# Pairing with an open strand: a minibinder against a serine hydrolase

Let me open on a cysteine. It sits in the middle of a strand on the target, a serine hydrolase from Geoanaerobacter pelophilus, with nonpolar residues on both sides. The binder, a 94-residue minibinder, lays its own strand alongside. Here are the two chains.

Target sequence: MNKEMSERALEYLAVEEFPFGIASGIPVGVTVAGKFGEKESGPNLQVKSLHDYGIVYHAKQPYLICIMTEGDNFYNLAPIIHEISRTVYEEVENQTRSQ

Starting binder sequence: GPRLLPIFARFRFREGRPPDVRVRILDEDGRPYPLDTSLEDGILRVRARDDPSISLDFPLGPFRGDSWAYFAVVHLRDDGSAVPDPEEFFRLAR

Predicted complex (target, then binder):
């Protein structure tokens, strides 16, 4: 049984048809080992948080990445994690490919 | 060759305004690089003044709503260990 908060976050993000969190910014086939979480807090649960951290097993330069976001809805937070993860991965690719 | 250096960053997004950005990248001695940052066409560019190999572009716009993001990236050591732990990451991103 999925936790209610995890299930709600997954249902919200399923419209995008992508994995969410750090893995959403990483190419298929690259292992990401980590922990994704979501939380609601504050009066009337209006504060939304997405947290993810993990090891990205880039073949030439594995790295640890941790991302914490907070805002007023999960839909605005997930793209932040995606873009940070993708940007970091592309930089690692560029650095290791040019060697 | 180049290694991914520790990066610690905080972005504050406010609808209709440029993001407020704080970035720290550490050298091999744990000291922060002097950085130049700019936001153009929704892309945050981060460059180290004295190391051209440190060059990152974050496509931040157009994000909606007010939000914060904190993140940290570190390489795994050659023995596979990672430093710092995740709790340390969130504390350092303040």

That cysteine is Cys66 of the target. The binder's Ala72 pairs with it, backbone to backbone, while binder residues 68, 70, 74 and 76 make similar pairs with target Glu70, Met68, Leu64 and Pro62. Next to this strand lie target helices carrying Ile80, Ile84, Thr87, Val88 and Glu91. The binder covers them with Phe58, Phe63, Phe71 and Val73, and its C-terminal helix brings Phe89 and Phe90 to the strand. Everything here, structures and changes in binding alike, is computed; nothing has been measured.

## The paired strand and its nonpolar neighbors

The first mutant is F71Y/A72W/V74E, all on the binder's central strand. Predicted affinity falls, and the starting design remains the current lead. Tyr71 still packs on the target's Ile67 and Ile84, and Trp72 keeps its backbone pair with Cys66. Val74, however, packs on target Leu64, and Glu74 does not. A negative charge beside a nonpolar leucine is a plausible cause, though three mutations arrive together.

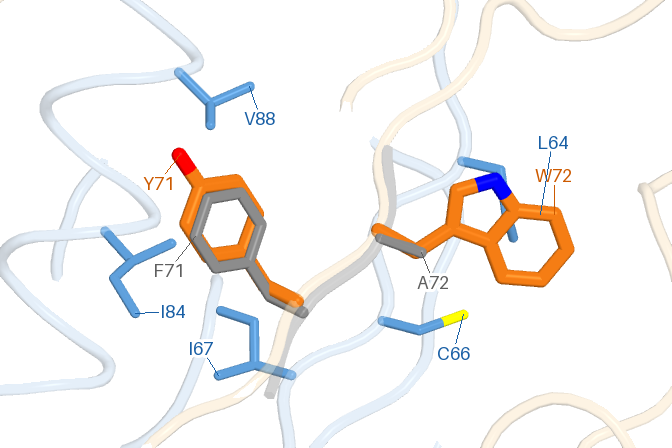
Close-up of F71Y and A72W near target Leu64, Cys66, Ile67, Ile84 and Val88, with the old side chains gray, the new ones orange and the target's residues blue. The close-ups each come from a single predicted structure, whose polar contacts are dashed; only those that persist from model to model count as bonds in the text.

Next comes F58I/V73L. Predicted affinity falls sharply, so the lead stays. Binder Phe58 packs on target Thr87, where Ile58 makes only slight contact. Leu73 holds on to target Tyr63 and Val88 but loses Ile65. The smaller side chain at 58 probably covers less of the helix; how much each mutation costs is unknown.

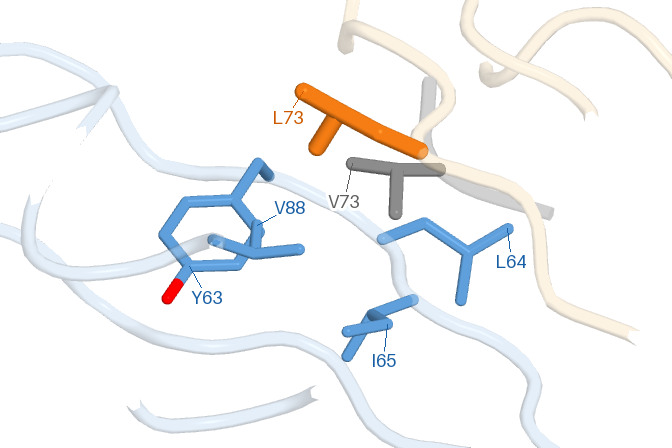
Close-up of V73L with target Tyr63, Leu64, Ile65 and Val88.

Now F63Q/V73I/F89L. This mutant's predicted affinity falls too, and the lead is unchanged. Binder Phe63 packs on the target's Pro79, Ile80 and Glu83; Gln63 merely brushes Ile80. Leu89 likewise loses most of Phe89's hold on target Leu64 and Cys66. Ile73 keeps all of valine's contacts. My inference is that polar Gln63 is a poor substitute for a ring beside Pro79 and Ile80.

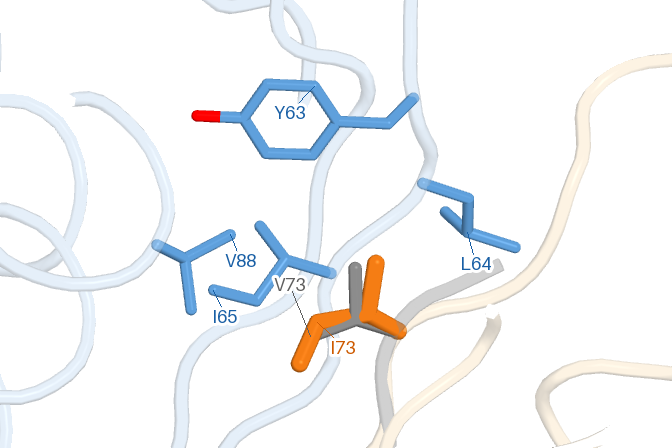
Close-up of V73I with target Tyr63, Leu64, Ile65 and Val88.

The mutant F71W/L76F/F90A follows, and here predicted affinity falls a long way. We keep the lead. Trp71 actually adds target Val88 to its contacts. Phe76 reaches target Leu64 but gives up Pro62, including the backbone pair. Phe90, which packs on target Ile67 and Met68, becomes an alanine with no lasting contact. Alanine is probably too small to fill that space, but the three effects can't be separated.

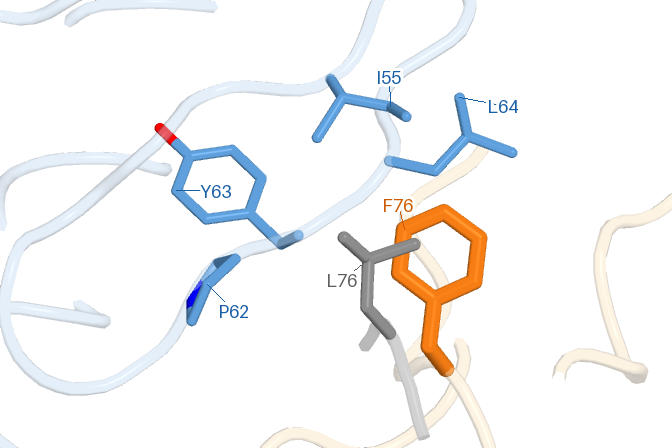
Close-up of L76F with target Ile55, Pro62, Tyr63 and Leu64.

Position 76 comes up again in V73I/L76W. Predicted affinity drops heavily, and the lead stands. Binder Leu76 packs on target Ile55, Pro62 and Tyr63 and pairs with Pro62 through the backbone. Trp76 keeps only Ile55 and makes a backbone hydrogen bond to Gln61 instead. Both aromatic replacements at 76 lose the Pro62 pair, so excess size is a reasonable suspect, although each comes with other mutations.

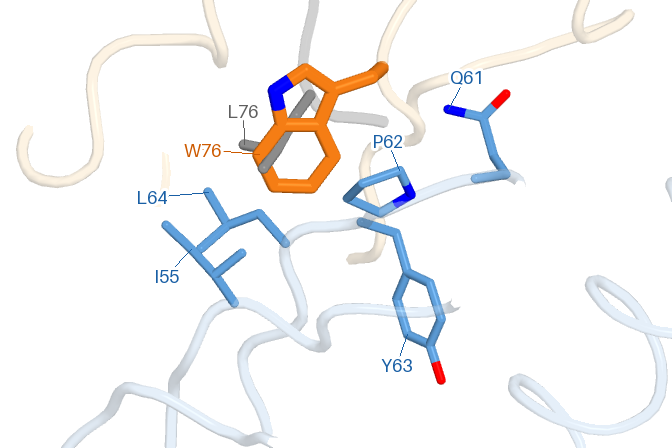
Close-up of L76W with target Ile55, Gln61, Pro62, Tyr63 and Leu64.

## Strand ends and the N-terminal loop

S55V/A69E changes two binder residues with light contacts: Ser55 near target Glu91, and Ala69 near target Met68, Thr69, Ile80 and Ile84. Predicted affinity falls by a large margin, and the lead is kept. Neither new side chain is placed reliably by the model, so there are no new contacts to interpret. Still, a charged glutamate is an unlikely match for a neighborhood of methionine and isoleucines.

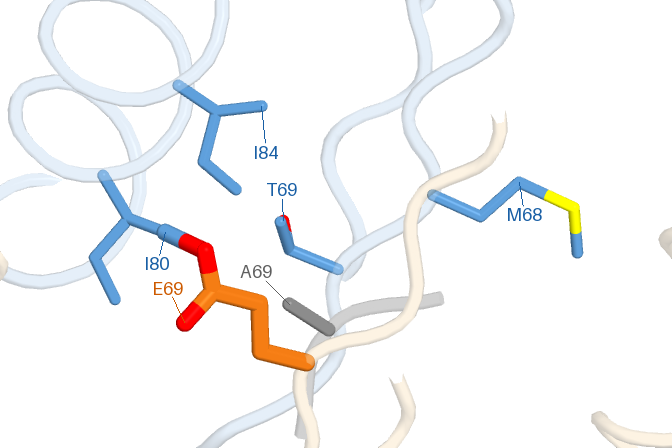
Close-up of A69E with target Met68, Thr69, Ile80 and Ile84.

S53N/F58T/V73G is another mutant whose new side chains can't be placed with confidence. Its predicted affinity also falls steeply, leaving the lead in place. Before the change, binder Phe58 packs on target Thr87, and Val73 on target Tyr63, Ile65 and Val88. Glycine has no side chain to do Val73's job, which may explain part of the loss.

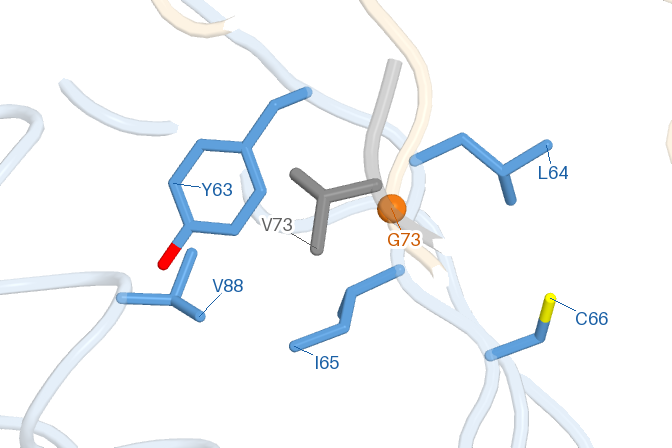
Close-up of V73G with target Tyr63, Leu64, Ile65, Cys66 and Val88.

Out at the edge we have R3N/S53A/D57E. Predicted affinity falls, and again nothing is carried forward. Asn3 touches target Gln95 lightly, as Arg3 does, and adds a light touch on Gln61. Ala53 keeps slight contact with target Glu91 but not Gln95. Glu57 even gains a backbone hydrogen bond to target Thr87. Elsewhere, binder Pro86 stops packing on target Tyr53. These contacts don't account clearly for the result.

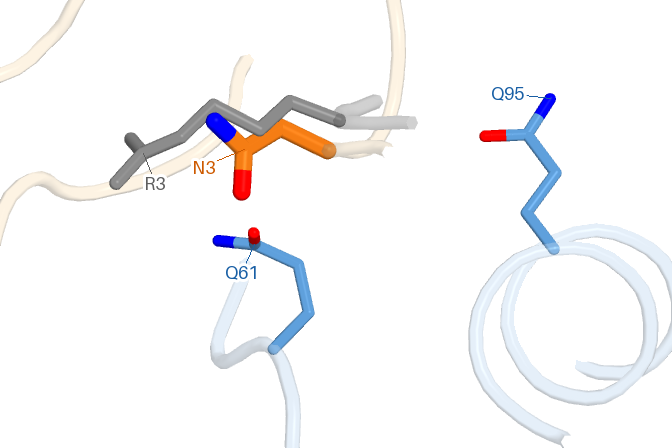
Close-up of R3N with target Gln61 and Gln95.

## Alongside Met68 and the helix

The mutant Y70R/A82S touches the strand and a loop. Predicted affinity rises, and this mutant becomes the current lead. Arg70 keeps the backbone pair with target Met68, and Ser82 stays in light contact with target Leu64, just as Ala82 was. The changes show up elsewhere: binder Leu4 and Leu76 gain backbone hydrogen bonds to target Gln95 and Gln61, while some packing on Tyr53, Tyr63 and Ile67 goes. Those new bonds may help, but the contacts don't say which mutation matters.

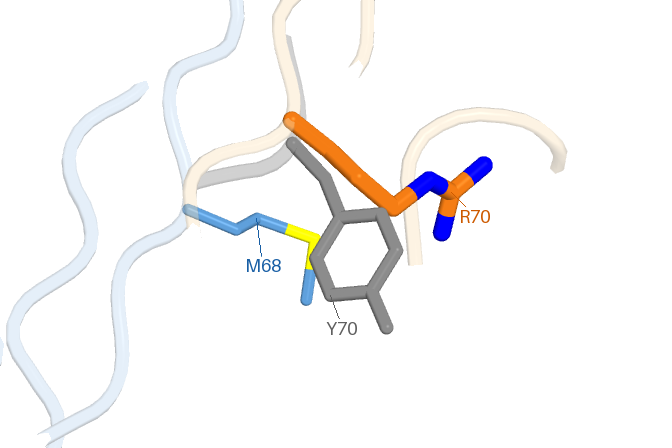
Close-up of Y70R with target Met68.

From that lead we get R64W/R70K/F71I. Predicted affinity falls far, so Arg70 stays. Trp64 packs on target Asn76, which Arg64 only grazes, and Lys70 packs on target Met68. Both look like gains. Ile71, though, keeps target Ile84 and loses Ile67. A smaller, nonaromatic side chain there is one likely weakness, in a mutant that also changes two other positions.

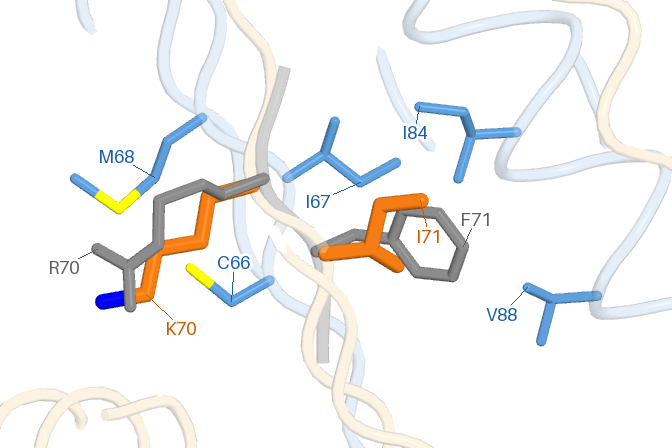
Close-up of F71I and R70K with target Cys66, Ile67, Met68, Ile84 and Val88.

W68Y/V73Y puts two tyrosines on the binder's strand. Predicted affinity falls, and the lead doesn't move. Trp68 packs on target Met68 and Glu70 and has a further hydrogen bond to Glu70; Tyr68 retains only the backbone pair with Glu70. Tyr73 trades target Ile65 for Val92. The smaller ring at 68 probably gives up useful surface, but Tyr73 may contribute as well.

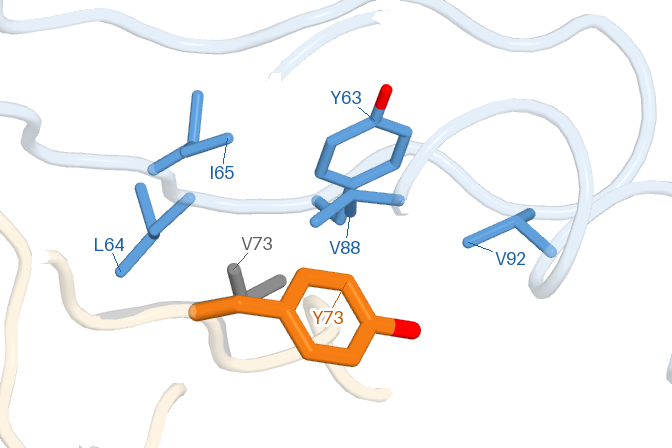
Close-up of V73Y with target Tyr63, Leu64, Ile65, Val88 and Val92.

In L4Q/R70M, the first mutation is in the N-terminal loop and the second on the strand. Predicted affinity falls, and the lead remains. Binder Leu4 packs on target Glu91 and Gln95 and has a backbone hydrogen bond to Gln95. Gln4 has only light contacts with Gln61, Gln95 and Gln99. Met70, by contrast, gains packing on target Met68. Losing leucine's nonpolar surface is a fair guess at the cause, not a proven one.

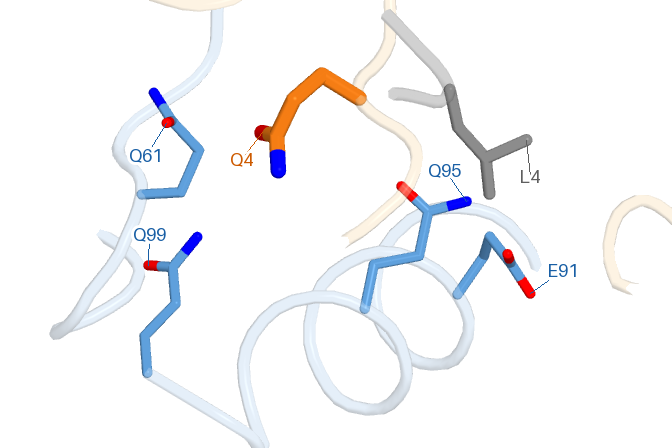
Close-up of L4Q with target Gln61, Glu91, Gln95 and Gln99.

## Around Leu64 and the turn near Glu70

Next, S55A/S67T/V74S. Predicted affinity rises, and all three mutations join the current lead. This is instructive, because Ser74 loses valine's packing on target Leu64 and keeps only the backbone pair. Ala55 has no lasting target contact, and Thr67 still sits lightly by target Glu70, Leu77 and Ile80. Binder Leu60 gains packing on target Ile84, and Ala69 on Thr69, but the L4Q/R70M mutant shows the same two gains and falls. The contacts leave this improvement unexplained.

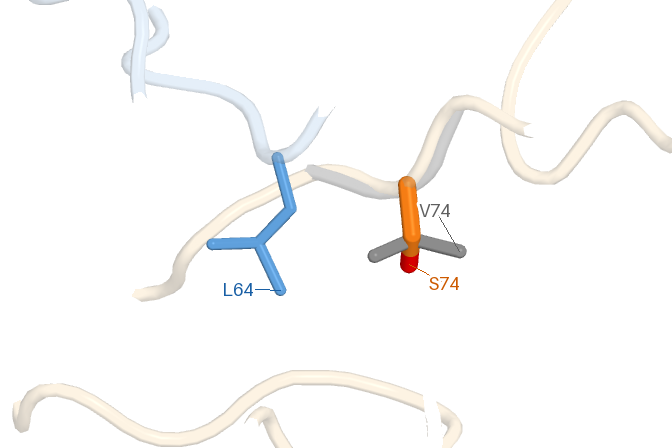
Close-up of V74S with target Leu64.

E40R/S53D comes after it. Predicted affinity falls, and the lead holds. Binder residue 40 is away from the target both before and after. Ser53 has slight contact with target Glu91 and Gln95, and Asp53 has none that lasts. Binder Arg3 also loses its backbone hydrogen bond to Gln95, while Leu4 gains packing on Tyr63. That is too little to settle the cause.

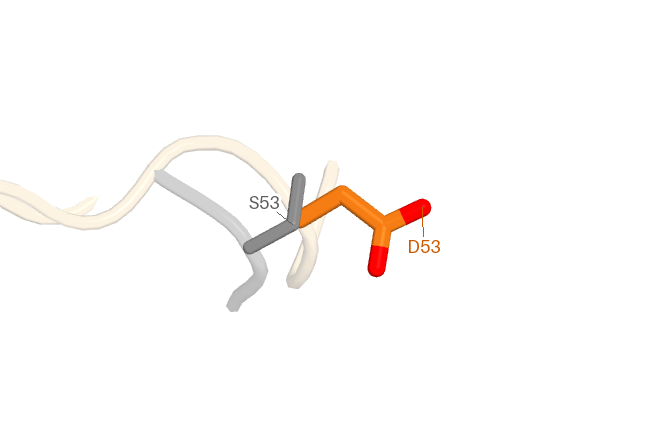
Close-up of S53D, with no target residue close enough to be drawn.

The mutant L56F/D66G/P84A sees its predicted affinity fall, so the lead is kept. Phe56 packs on target Glu91 just as Leu56 does. Gly66 stays in light contact with target Glu70 and Gly71 but not Asp72, and Ala84 picks up a faint touch on Leu64. Farther off, Leu60 and Phe89 of the binder lose packing on target Ile84 and Ile65. Less nonpolar contact there may be part of the answer.

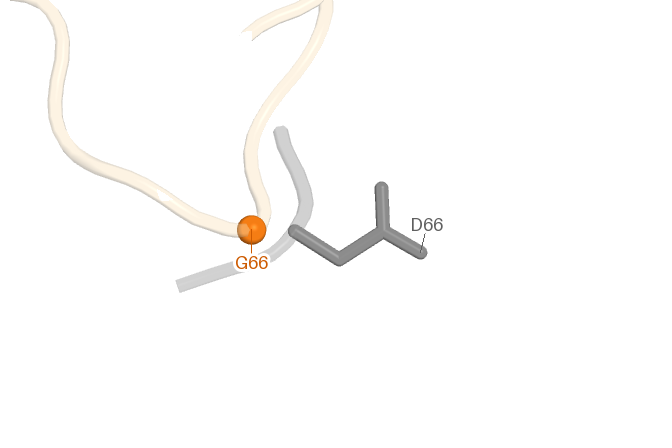
Close-up of D66G, with no target residue close enough to be drawn.

D66G returns in D66G/W68T/A93L. Predicted affinity falls here as well, with no change of lead. Thr68 keeps its backbone pair with target Glu70 but loses tryptophan's packing on it. Leu93 no longer holds target Cys66, although binder Pro86 now packs there. Threonine is probably too small to replace tryptophan, while the other two mutations muddy the picture.

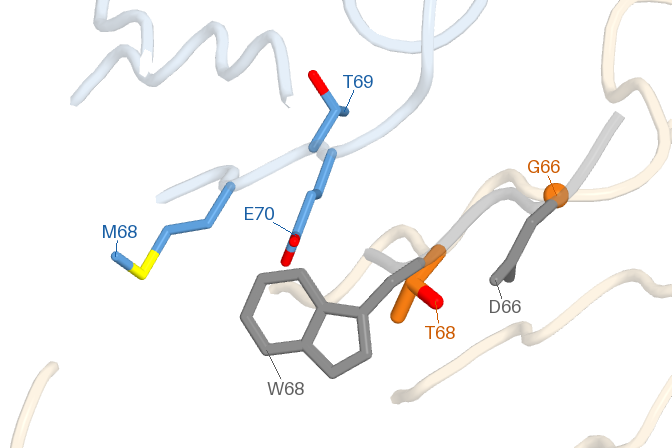
Close-up of W68T and D66G with target Met68, Thr69 and Glu70.

L56F/D66G drops P84A from the earlier combination. Predicted affinity still falls, and the lead stays put, so P84A isn't needed for a loss. Phe56 keeps target Glu91, Gly66 keeps its light contacts with Glu70 and Gly71, and binder Pro59 even gains packing on Thr87. The contacts hardly explain the fall; glycine's flexibility in that loop is one possibility.

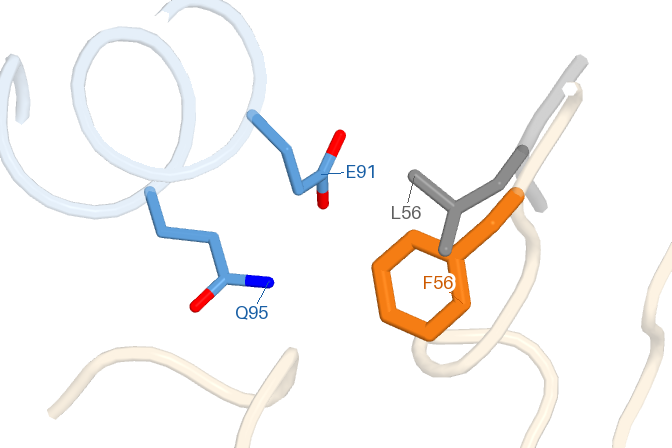
Close-up of L56F with target Glu91 and Gln95.

## Both ends of the sheet contact

W68R/F89R places two arginines on the binder, one on the strand and one on the helix. Predicted affinity is essentially unchanged, and the lead is retained. Arg68 preserves both the backbone pair and the packing on target Glu70, where its positive charge should suit the glutamate. Arg89 loses all of Phe89's packing on target Leu64 and Ile65. The two effects may offset each other, but this mutant can't show it.

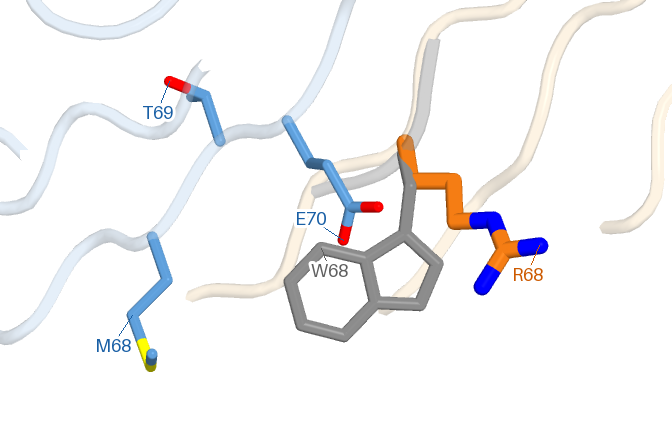
Close-up of W68R with target Met68, Thr69 and Glu70.

T67S/R70Y/S74V puts the starting residues back at three positions. Predicted affinity falls steeply, and the lead is unchanged. Val74 recovers its packing on target Leu64, so that contact doesn't rescue the mutant. Tyr70 keeps the backbone pair with target Met68 but lacks Arg70's side-chain packing, a possible reason for some of the loss. Ser67 stays in light contact with Glu70.

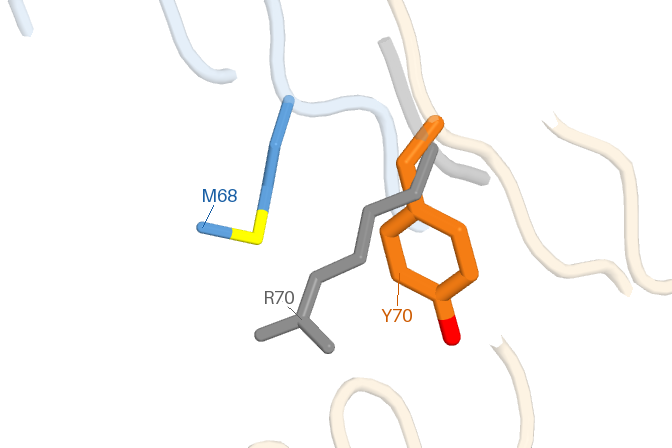
Close-up of R70Y with target Met68.

## What this target wants from a binder

The best design overall is therefore the lead with S55A, S67T, Y70R, V74S and A82S. Its predicted affinity is far above the starting design's.

Final binder sequence: GPRLLPIFARFRFREGRPPDVRVRILDEDGRPYPLDTSLEDGILRVRARDDPSIALDFPLGPFRGDTWARFAVSHLRDDGSSVPDPEEFFRLAR

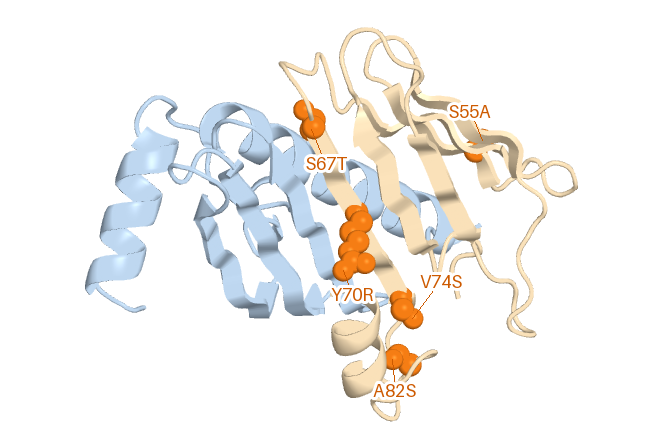
The whole final complex, with the target pale blue, the binder pale orange and the side chains that differ from the start shown as orange spheres.

What do the predictions favor? First, a binder strand paired with target residues 62 to 70. Many losing mutants keep most of those pairs, though, so pairing alone isn't enough.

Second, nonpolar side chains that fit. At binder position 73, valine faces target Tyr63, Ile65 and Val88, and every mutant with leucine, isoleucine, glycine or tyrosine there falls. At 76, leucine suits Pro62 better than phenylalanine or tryptophan appears to. Phenylalanine is favored at 58, 63, 71 and 90, against Thr87, Ile80, Ile67 with Ile84, and the strand's nonpolar face. Leucine at 4 looks preferable to glutamine. All these replacements were tested in combination, so their individual costs are uncertain.

Third, polarity in the right places. Arginine at 70, beside Met68, goes with the better designs, and tyrosine, lysine and methionine there all occur in falling mutants. Serine at 74 is accepted next to Leu64, whereas glutamate appears in a mutant that falls. At 68, a side chain that packs on Glu70 seems useful: tryptophan does it, arginine can too, and the mutants with tyrosine or threonine lose both that packing and predicted affinity.

As for what to avoid, the predictions speak against glutamate at 69 among nonpolar neighbors, oversized rings at 76, and glycine at 66, which falls in all three of its combinations. Serine at 53 is also best left alone, even though its light contacts don't reveal why.